The surface this nanobody covers is a patch of helix, strand and loop. A short helix offers small hydrophobic side chains and exposed backbone, a neighbouring loop and strand each add a leucine, and acidic residues lie along the way. It belongs to our target, a polymerase nucleotidyl transferase domain-containing protein from Candidatus Uhrbacteria.

Here is the target sequence, which may be one domain of that protein: MTRALLEQVRNLQIPLGSYVLFGSAPMGVRGMREIKGVDIVVIPEVFEDFKKKPDWVFEIKPNGSECLRQGSLEMFHGWWPGEWDVAKLIAEADLLEGLPFVRLEEVKRWKQMRNSDKDKVDLQLIASYQGL

And here is the starting nanobody: QVQLQESGGGLVQAGGSLRLSCAASGSLSNVLLMGWYRQAPGKEREFVAAIFSTGITAYADSVKGRFTISRDNAKNTVYLQMNSLKPEDTAVYYCAVRKFTLSNAAYWGQGTQVTVSS

Computed backbone of the complex, before any changes:
């Protein structure tokens, strides 16, 4: 499931330097758990380009965030909660299997801020991974 | 092996401008990005700007609208035009290169001092 989702992202052919994979994908590519979807954070120009495509559906999330959806893929031009420098996330991404992922340290920081029950489980998985 | 040489640092008054240059040499195949980081005394090194091999540029929020990164591919040189400088921009500025590899390792220059007086 995780591999098929990452292949869908690869097939989008978004240029390196214009996007980074956030959410749970940095955990999924490392085999920490399976993921159900991929969150793609892009520069504004890419977001506007994809907004024009008929197979990407524009949505406003309950928290007010703009999102584009294609099946299990979601695209954003920012991140929440907290203050996120998208340019920095992209420039410092971990390149794994030809795809750019937000660094685990930033995923950890994000989950600590959000601190949902699911985030607490994920934080335990991240702690176990770093300890080995 | 990549070697990086920064130049163009110095002392400037607030509101002034400087242009940093970084010449890269050595094994330059598969370069993903060239960029700039800075480190002020007592602080961690922070991202400033990058230019990717695709030509896409990225800037830290603190410098957007004031700094411009550009590249001369023929000279393997990247430039950072810094306008509207503030005392908070005072730091050692480091040039960095990342290659398209699975390593997080970057190649770094020795740094050039930028001092902005009030």
């Amino acid at each position: 499931m995780t591999r098929a989702l990452l292949e869908q992202v690869r097939n989008l052919q978004i240029p390196l330097g214009s996007y980074v994979l956030f959410g749970s994908a940095p955990m999924g590519v490392r085999g920490m758990r399976e993921i159900k979807g991929v969150d793609i954070v892009v520069i504004p120009e890419v977001f506007e380009d994809f907004k024009k495509k008929p197979d990407w559906v524009f949505e406003i999330k309950p928290n007010g965030s703009e999102c584009l959806r294609q099946g299990s893929l979601e695209m954003f031009h920012g991140w929440w909660p907290g203050e996120w420098d998208v340019a920095k996330l992209i420039a410092e991404a971990d390149l794994l299997e030809g795809l750019p992922f937000v660094r685990l340290e930033e995923v950890k920081r994000w989950k600590q801020m959000r601190n949902s029950d699911k985030d607490k489980v994920d934080l335990q998985l991240i702690a176990s991974y770093q300890g080995l | 092996q990549v070697q990086l040489q920064e130049s163009g640092g110095g002392l400037v008054q607030a509101g002034g401008s400087l242009r940093l240059s970084c010449a890269a040499s050595g094994s330059l195949s598969n370069v993903l990005l060239m960029g700039w980081y800075r480190q002020a005394p007592g602080k961690e090194r922070e991202f400033v700007a990058a230019i990717f091999s695709t030509g896409i540029t990225a800037y830290a929020d603190s410098v957007k609208g004031r700094f411009t990164i550009s590249r001369d591919n023929a000279k393997n040189t990247v430039y950072l035009q810094m306008n509207s400088l503030k005392p908070e921009d005072t730091a050692v500025y480091y040039c960095a290169v990342r290659k398209f590899t699975l390593s997080n390792a970057a190649y770094w220059g020795q740094g050039t001092q930028v001092t902005v007086s009030s």

Numbering runs sequentially along each chain, without an antibody scheme. All the structures and binding effects that follow are computed, and only experiments could confirm them.

Let's get our bearings in the starting model. Binder residues L33, Y37, F47 and A58 meet the target helix, from A87 to E92. The binder's CDR2 loop puts F52, T54 and I56 against the target loop from P15 to S18. In CDR3, R98 hydrogen bonds to backbone at the end of the helix, while F100 joins L32 of CDR1 on the target's L16 and L95. We compare each variant with the baseline, meaning the best design so far.

## Variant 1: positions 56 and 101

We begin with I56→G and T101→Y, and computed binding goes down. The binder's I56 rests against target P15, G17 and S18, whereas T101, in CDR3, only grazes target L95. Glycine removes the side chain covering that loop, a plausible cost, but the variant has no reliable pose and we can't separate the edits. We keep neither.

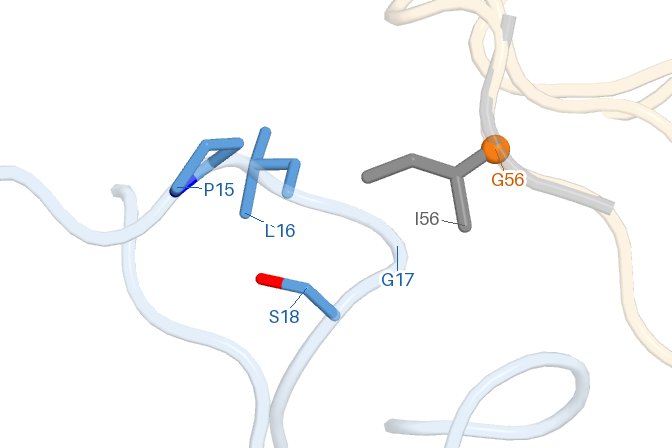
I56→G, laid onto the baseline pose near target P15, L16, G17 and S18, with the old side chain gray, the new residue orange and the target blue. In every panel, a dashed line is a polar contact in that particular model; the discussion ignores those that don't recur across predictions.

## Variant 2: position 32

With L32→I in CDR1, computed binding stays about level. Isoleucine is as large and as hydrophobic as leucine, and it meets the same target residues, L16 and L95. Nearby, binder F52 picks up target L16, and binder N104 trades its hydrogen bond to target D94 for packing and a backbone bond at L95. These shifts bring no clear gain, so leucine stays.

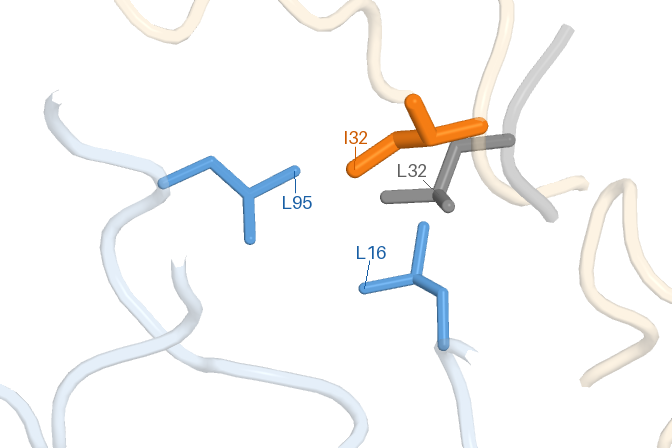
L32→I beside target L16 and L95.

## Variant 3: position 56

The single edit I56→E is predicted to bind more weakly. Where isoleucine lies against target P15, G17 and S18, we now have a carboxylate, which is costly to strip of water and finds no positive partner among those three. That is an inference, since this variant can't be placed with confidence. The baseline is unchanged.

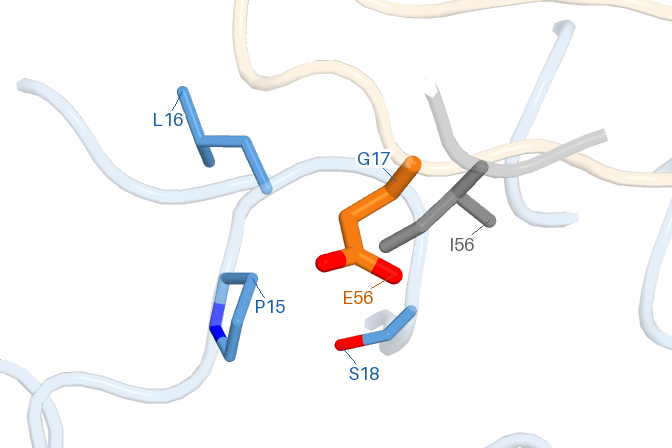
I56→E at target P15, L16, G17 and S18.

## Variant 4: positions 50 and 52

Now take A50→V and F52→Y, both in CDR2: computed binding goes down. In the baseline, A50 just brushes target A91, and F52 lies on target G17, I90 and A91. Both edits add bulk near the helix, so crowding is possible, but no dependable pose tells us whether either causes it. The pair is dropped.

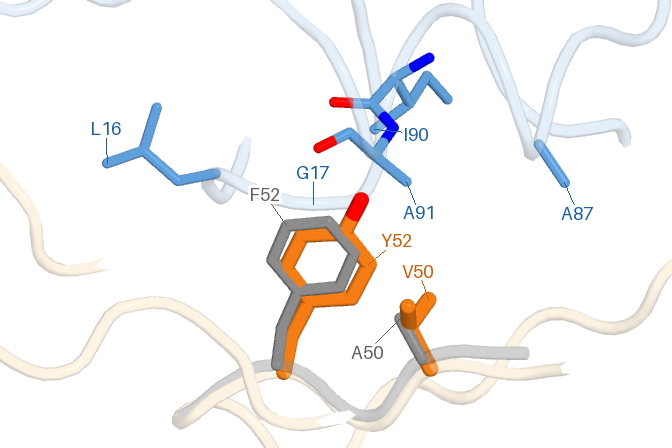
A50→V and F52→Y among target L16, G17, A87, I90 and A91.

## Variant 5: position 100

With F100→R in CDR3, computed binding goes up sharply. Phenylalanine touches target L16 and L95, while arginine keeps only L95. The binder also loses the packing of L32 on target L16 and the hydrogen bond from N104 to target D94, so the contacts don't explain the gain. Perhaps a positive charge suits this acidic neighbourhood, though no salt bridge appears. R100 enters the baseline.

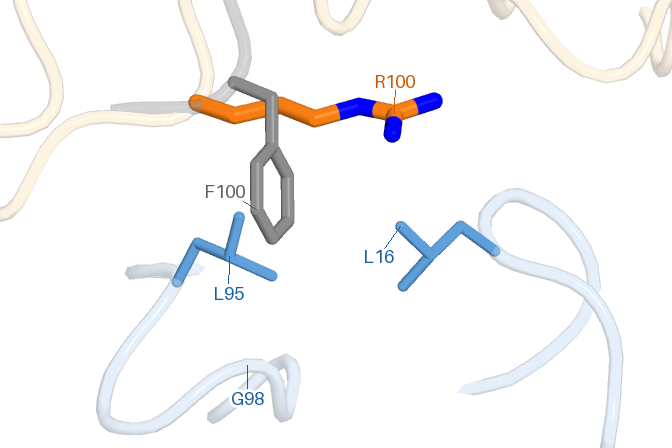
F100→R near target L16, L95 and G98.

## Variant 6: positions 32 and 33

Together, L32→T and L33→T give a variant predicted to bind far more weakly. In our new baseline, L32 hardly reaches target L16, but L33 sits against target A91. Threonine is shorter and more polar, so CDR1 may lose its hydrophobic cover over the helix. The pose is uncertain and neither edit is isolated. Both leucines stay.

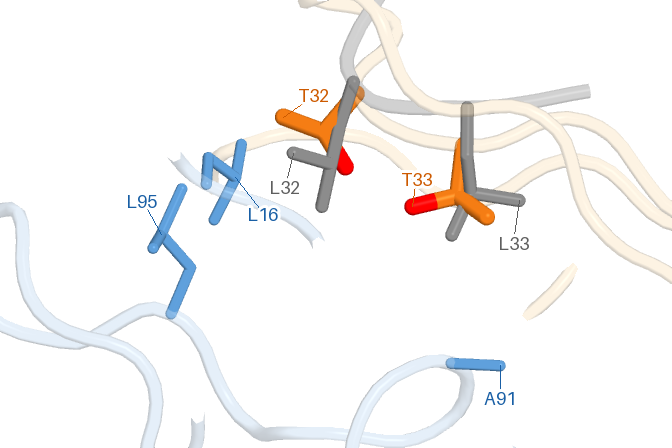
L32→T and L33→T with target L16, A91 and L95.

## Variant 7: positions 52 and 54

Next come F52→W and T54→D, and computed binding goes down steeply. Binder F52 covers target G17, I90 and A91, while T54 touches target L16 and hydrogen bonds to its backbone. Tryptophan may be too large here, or aspartate's charge may be unwelcome beside a leucine. Without a trustworthy pose we can't choose, and both edits are discarded.

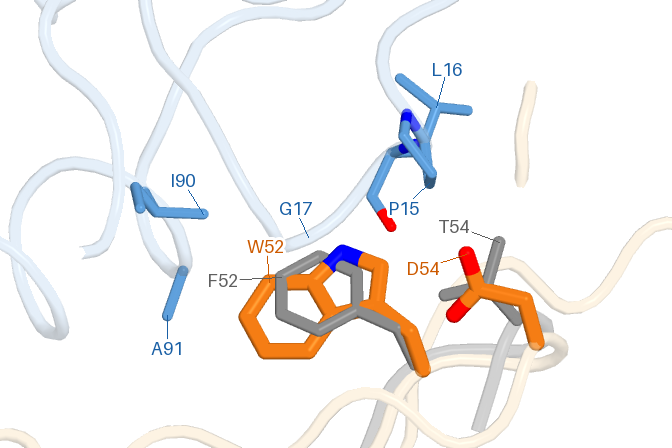
F52→W and T54→D, laid onto the baseline pose by target P15, L16, G17, I90 and A91.

## Variant 8: position 98

The R98→F variant is predicted to bind much more weakly. Arginine reaches from CDR3 to hydrogen bond with the backbone of target A91 and A93. The end of a helix typically leaves carbonyl oxygens available to a donor, and a phenyl ring has nothing to donate. That probably explains why no convincing pose emerges. We keep arginine.

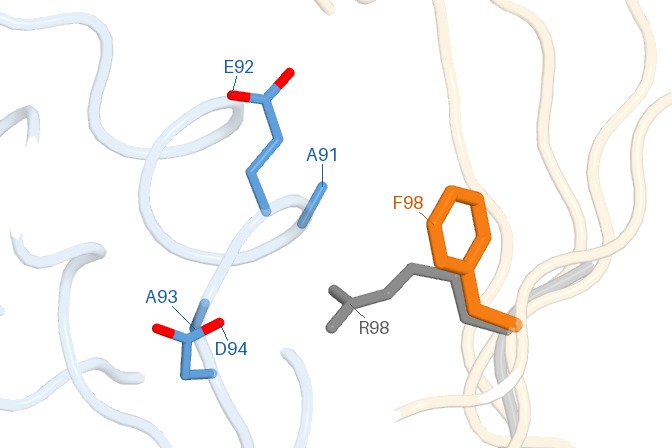
R98→F, laid onto the baseline pose beside target A91, E92, A93 and D94.

## Variant 9: position 104

After N104→D, also in CDR3, computed binding goes down a long way. In the current baseline, asparagine hydrogen bonds to the backbone of target L95. Aspartate has nearly the same shape, but gives up the amide donor and brings negative charge near target D94. Either could matter, although the variant's placement is unresolved. Asparagine stays.

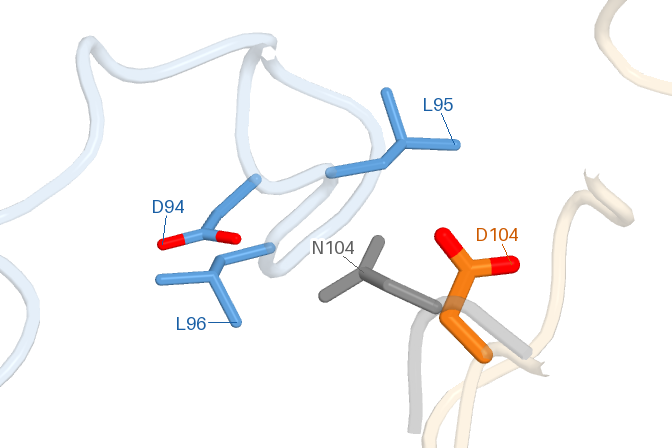
N104→D, laid onto the baseline pose next to target D94, L95 and L96.

## Variant 10: position 98

For R98→D, computed binding goes down by a wide margin. Aspartate can't replace arginine's hydrogen bonds to the backbone of target A91 and A93, and it reverses the charge close to target E92 and D94. Repulsion may therefore add to the loss of the donor, though we have no firm pose to inspect. The baseline holds.

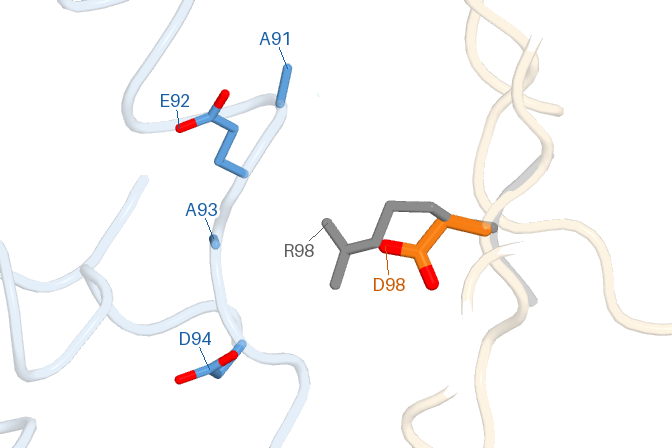
R98→D, laid onto the baseline pose at target A91, E92, A93 and D94.

## Variant 11: positions 54 and 59

Combine T54→I with Y59→G, and the nanobody is predicted to bind far more weakly. Threonine hydrogen bonds to the backbone of target L16, and isoleucine has no hydroxyl to offer. Binder Y59 only skims target D85 and A87, but glycine there could loosen CDR2 itself. With two edits and no settled pose, the cause remains open, and we take neither forward.

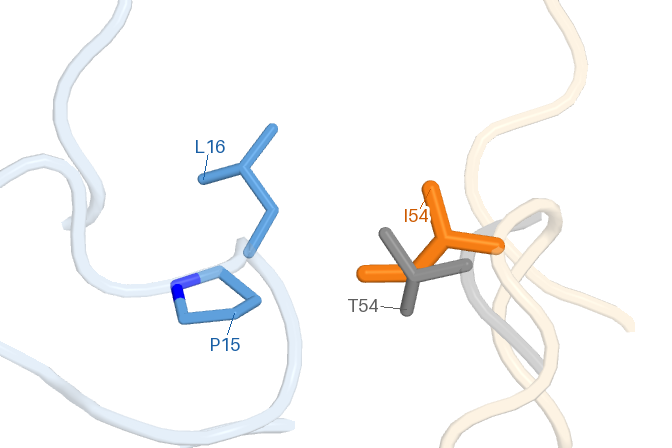
T54→I beside target P15 and L16.

## Variant 12: position 98

With R98→Q, computed binding goes down heavily. The bonds to target A91 and A93 disappear, and the binder adopts a different pose, in which glutamine only brushes target W79, W80 and G82. Glutamine can donate hydrogen bonds, so that ability alone seems insufficient. Arginine's reach, charge and multiple donors may all count, and it stays in the baseline.

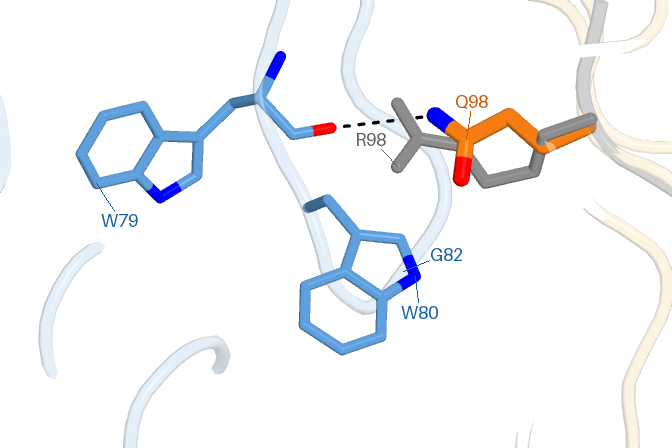
R98→Q near target W79, W80 and G82, with the baseline binder laid onto the variant's pose.

## Variant 13: positions 33 and 58

The pair L33→T and A58→F is predicted to bind much more weakly. Both original residues face the target helix, L33 at A91 and A58 at A87. Threonine may give up hydrophobic contact, and a rigid phenyl ring may not fit where a methyl group does. No reliable pose separates those possibilities, and the pair is set aside.

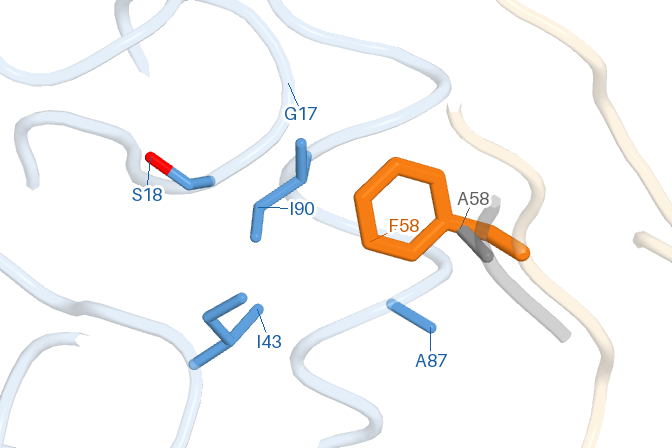
A58→F among target G17, S18, I43, A87 and I90.

## Variant 14: position 58

The single edit A58→L is predicted to bind much more tightly. Alanine at this CDR2 position touches target A87, and leucine keeps that contact while reaching target I90. It seems to fill hydrophobic space that alanine leaves empty. Leucine is also smaller and more adaptable than phenylalanine, although we saw that ring only alongside another edit. L58 joins R100 in the baseline.

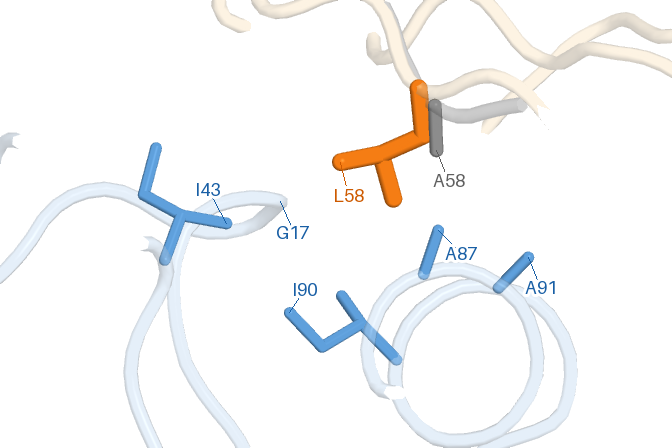
A58→L among target G17, I43, A87, I90 and A91.

## Variant 15: positions 54 and 59

When T54→N comes with Y59→R, computed binding goes up. Asparagine preserves the hydrogen bond to the backbone of target L16, without threonine's packing. Tyrosine grazes target A87, and arginine grazes both A87 and D85. Meanwhile, binder F52 loses target A91, and binder I56 loses target S18.

The contacts offer no clear reason for the gain. Attraction between binder R59 and target D85 is conceivable, but neither edit can take the credit alone. Both enter the baseline.

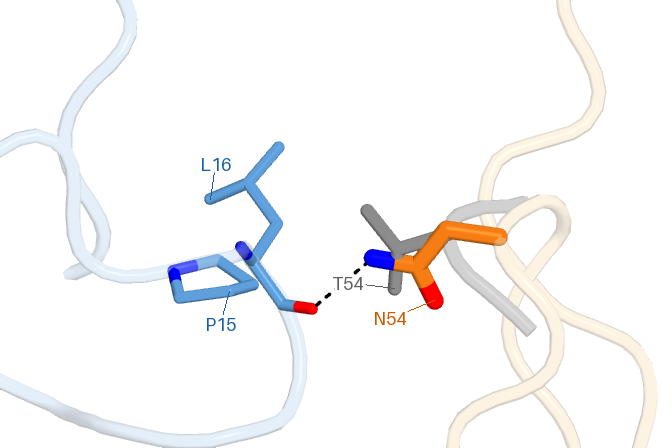
T54→N beside target P15 and L16.

## Variant 16: position 56

With I56→H, the nanobody is predicted to bind far more weakly. Isoleucine sits against target G17, whereas histidine makes only glancing contact with the target's P15 to S18 and I43. Target L16 also exchanges binder F52 for binder L32. As with glycine and glutamate, the likely problem is losing a snug hydrophobic fit on the loop. We retain isoleucine.

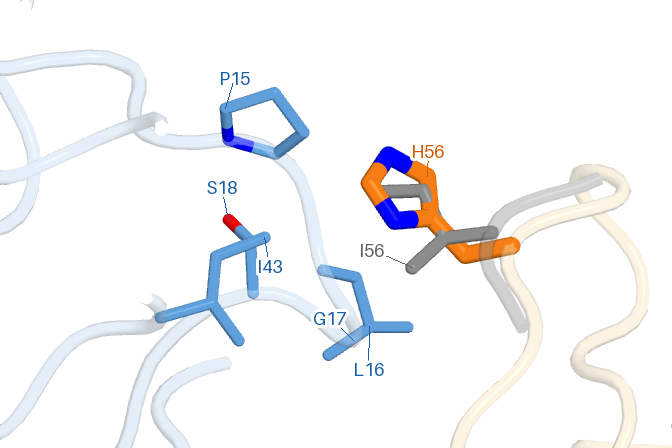
I56→H with target P15, L16, G17, S18 and I43.

## Variant 17: positions 54 and 98

Make N54→G and R98→S together, and computed binding goes down. Neither small residue holds a lasting contact, so the backbone bonds to target L16, A91 and A93 are gone, and binder L33 leaves target A91. In possible partial compensation, binder I56 regains target S18, binder R100 bonds to the backbone of target L95, and binder T101 meets target E92. We can't divide the loss between the edits, and keep neither.

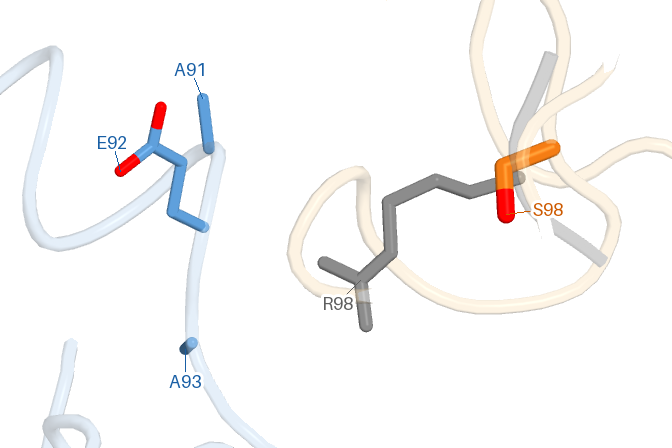
R98→S near target A91, E92 and A93.

## Variant 18: position 52

On its own, F52→Y leaves computed binding about the same. The ring still lies on target L16 and G17, and the new hydroxyl bonds to the backbone of target I90. That bond may merely repay the cost of taking the hydroxyl out of water. This casts suspicion on A50→V in variant 4, though the baseline there is different. Phenylalanine stays.

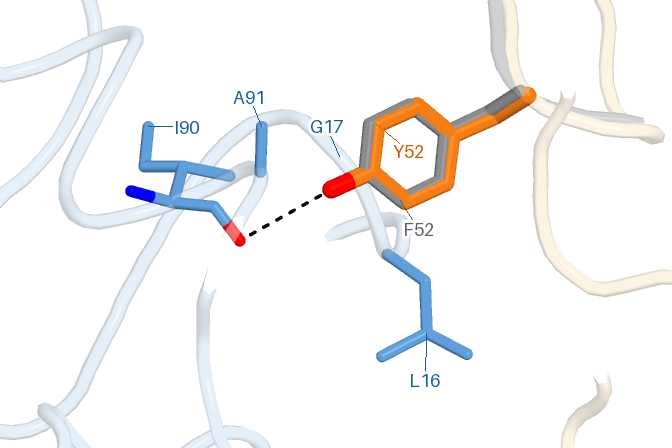
F52→Y with target L16, G17, I90 and A91.

## What this surface asks of a binder

The best design overall is variant 15, carrying T54→N, A58→L, Y59→R and F100→R. It is predicted to bind far more tightly than the start, with a confidently modelled interface.

Here is its sequence: QVQLQESGGGLVQAGGSLRLSCAASGSLSNVLLMGWYRQAPGKEREFVAAIFSNGITLRADSVKGRFTISRDNAKNTVYLQMNSLKPEDTAVYYCAVRKRTLSNAAYWGQGTQVTVSS

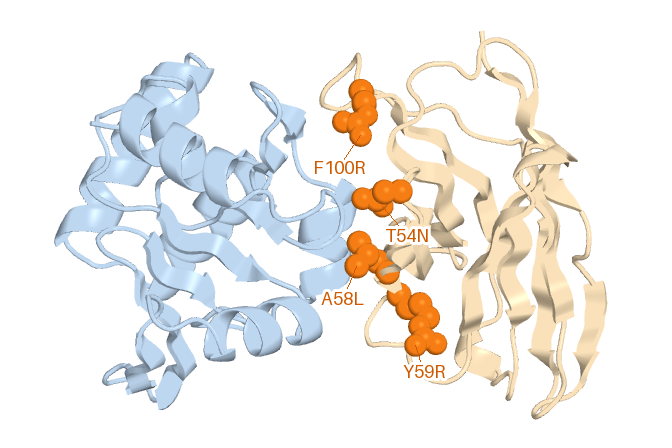
The whole final complex, with the target pale blue, the binder pale orange and the side chains that differ from the start as orange spheres.

So what do the predictions favor? Along the target helix, they favor hydrophobic cover from binder L33, F47 and L58, with Y37 hydrogen bonding to target E92 and the backbone of D61 to target D85. Leucine at 58 gives a large computed gain by itself, and in the final model it spans target A87, I90 and A91. Over the target loop, they favor phenylalanine or tyrosine at binder position 52, isoleucine at 56, and a neutral hydrogen bonding residue at 54. Asparagine there is supported only together with arginine at 59.

In CDR3, the predictions favor two arginines: R98 to bond with the backbone of target A91 and A93, and R100 against target L95, a large computed gain whose cause remains uncertain. They argue against replacing binder R98 or I56, against shrinking both CDR1 leucines to threonine, and against adding acidic side chains at the positions tested. The favored binder covers the hydrophobic patches closely, offers donors to exposed backbone, and brings positive charge to this acidic surface.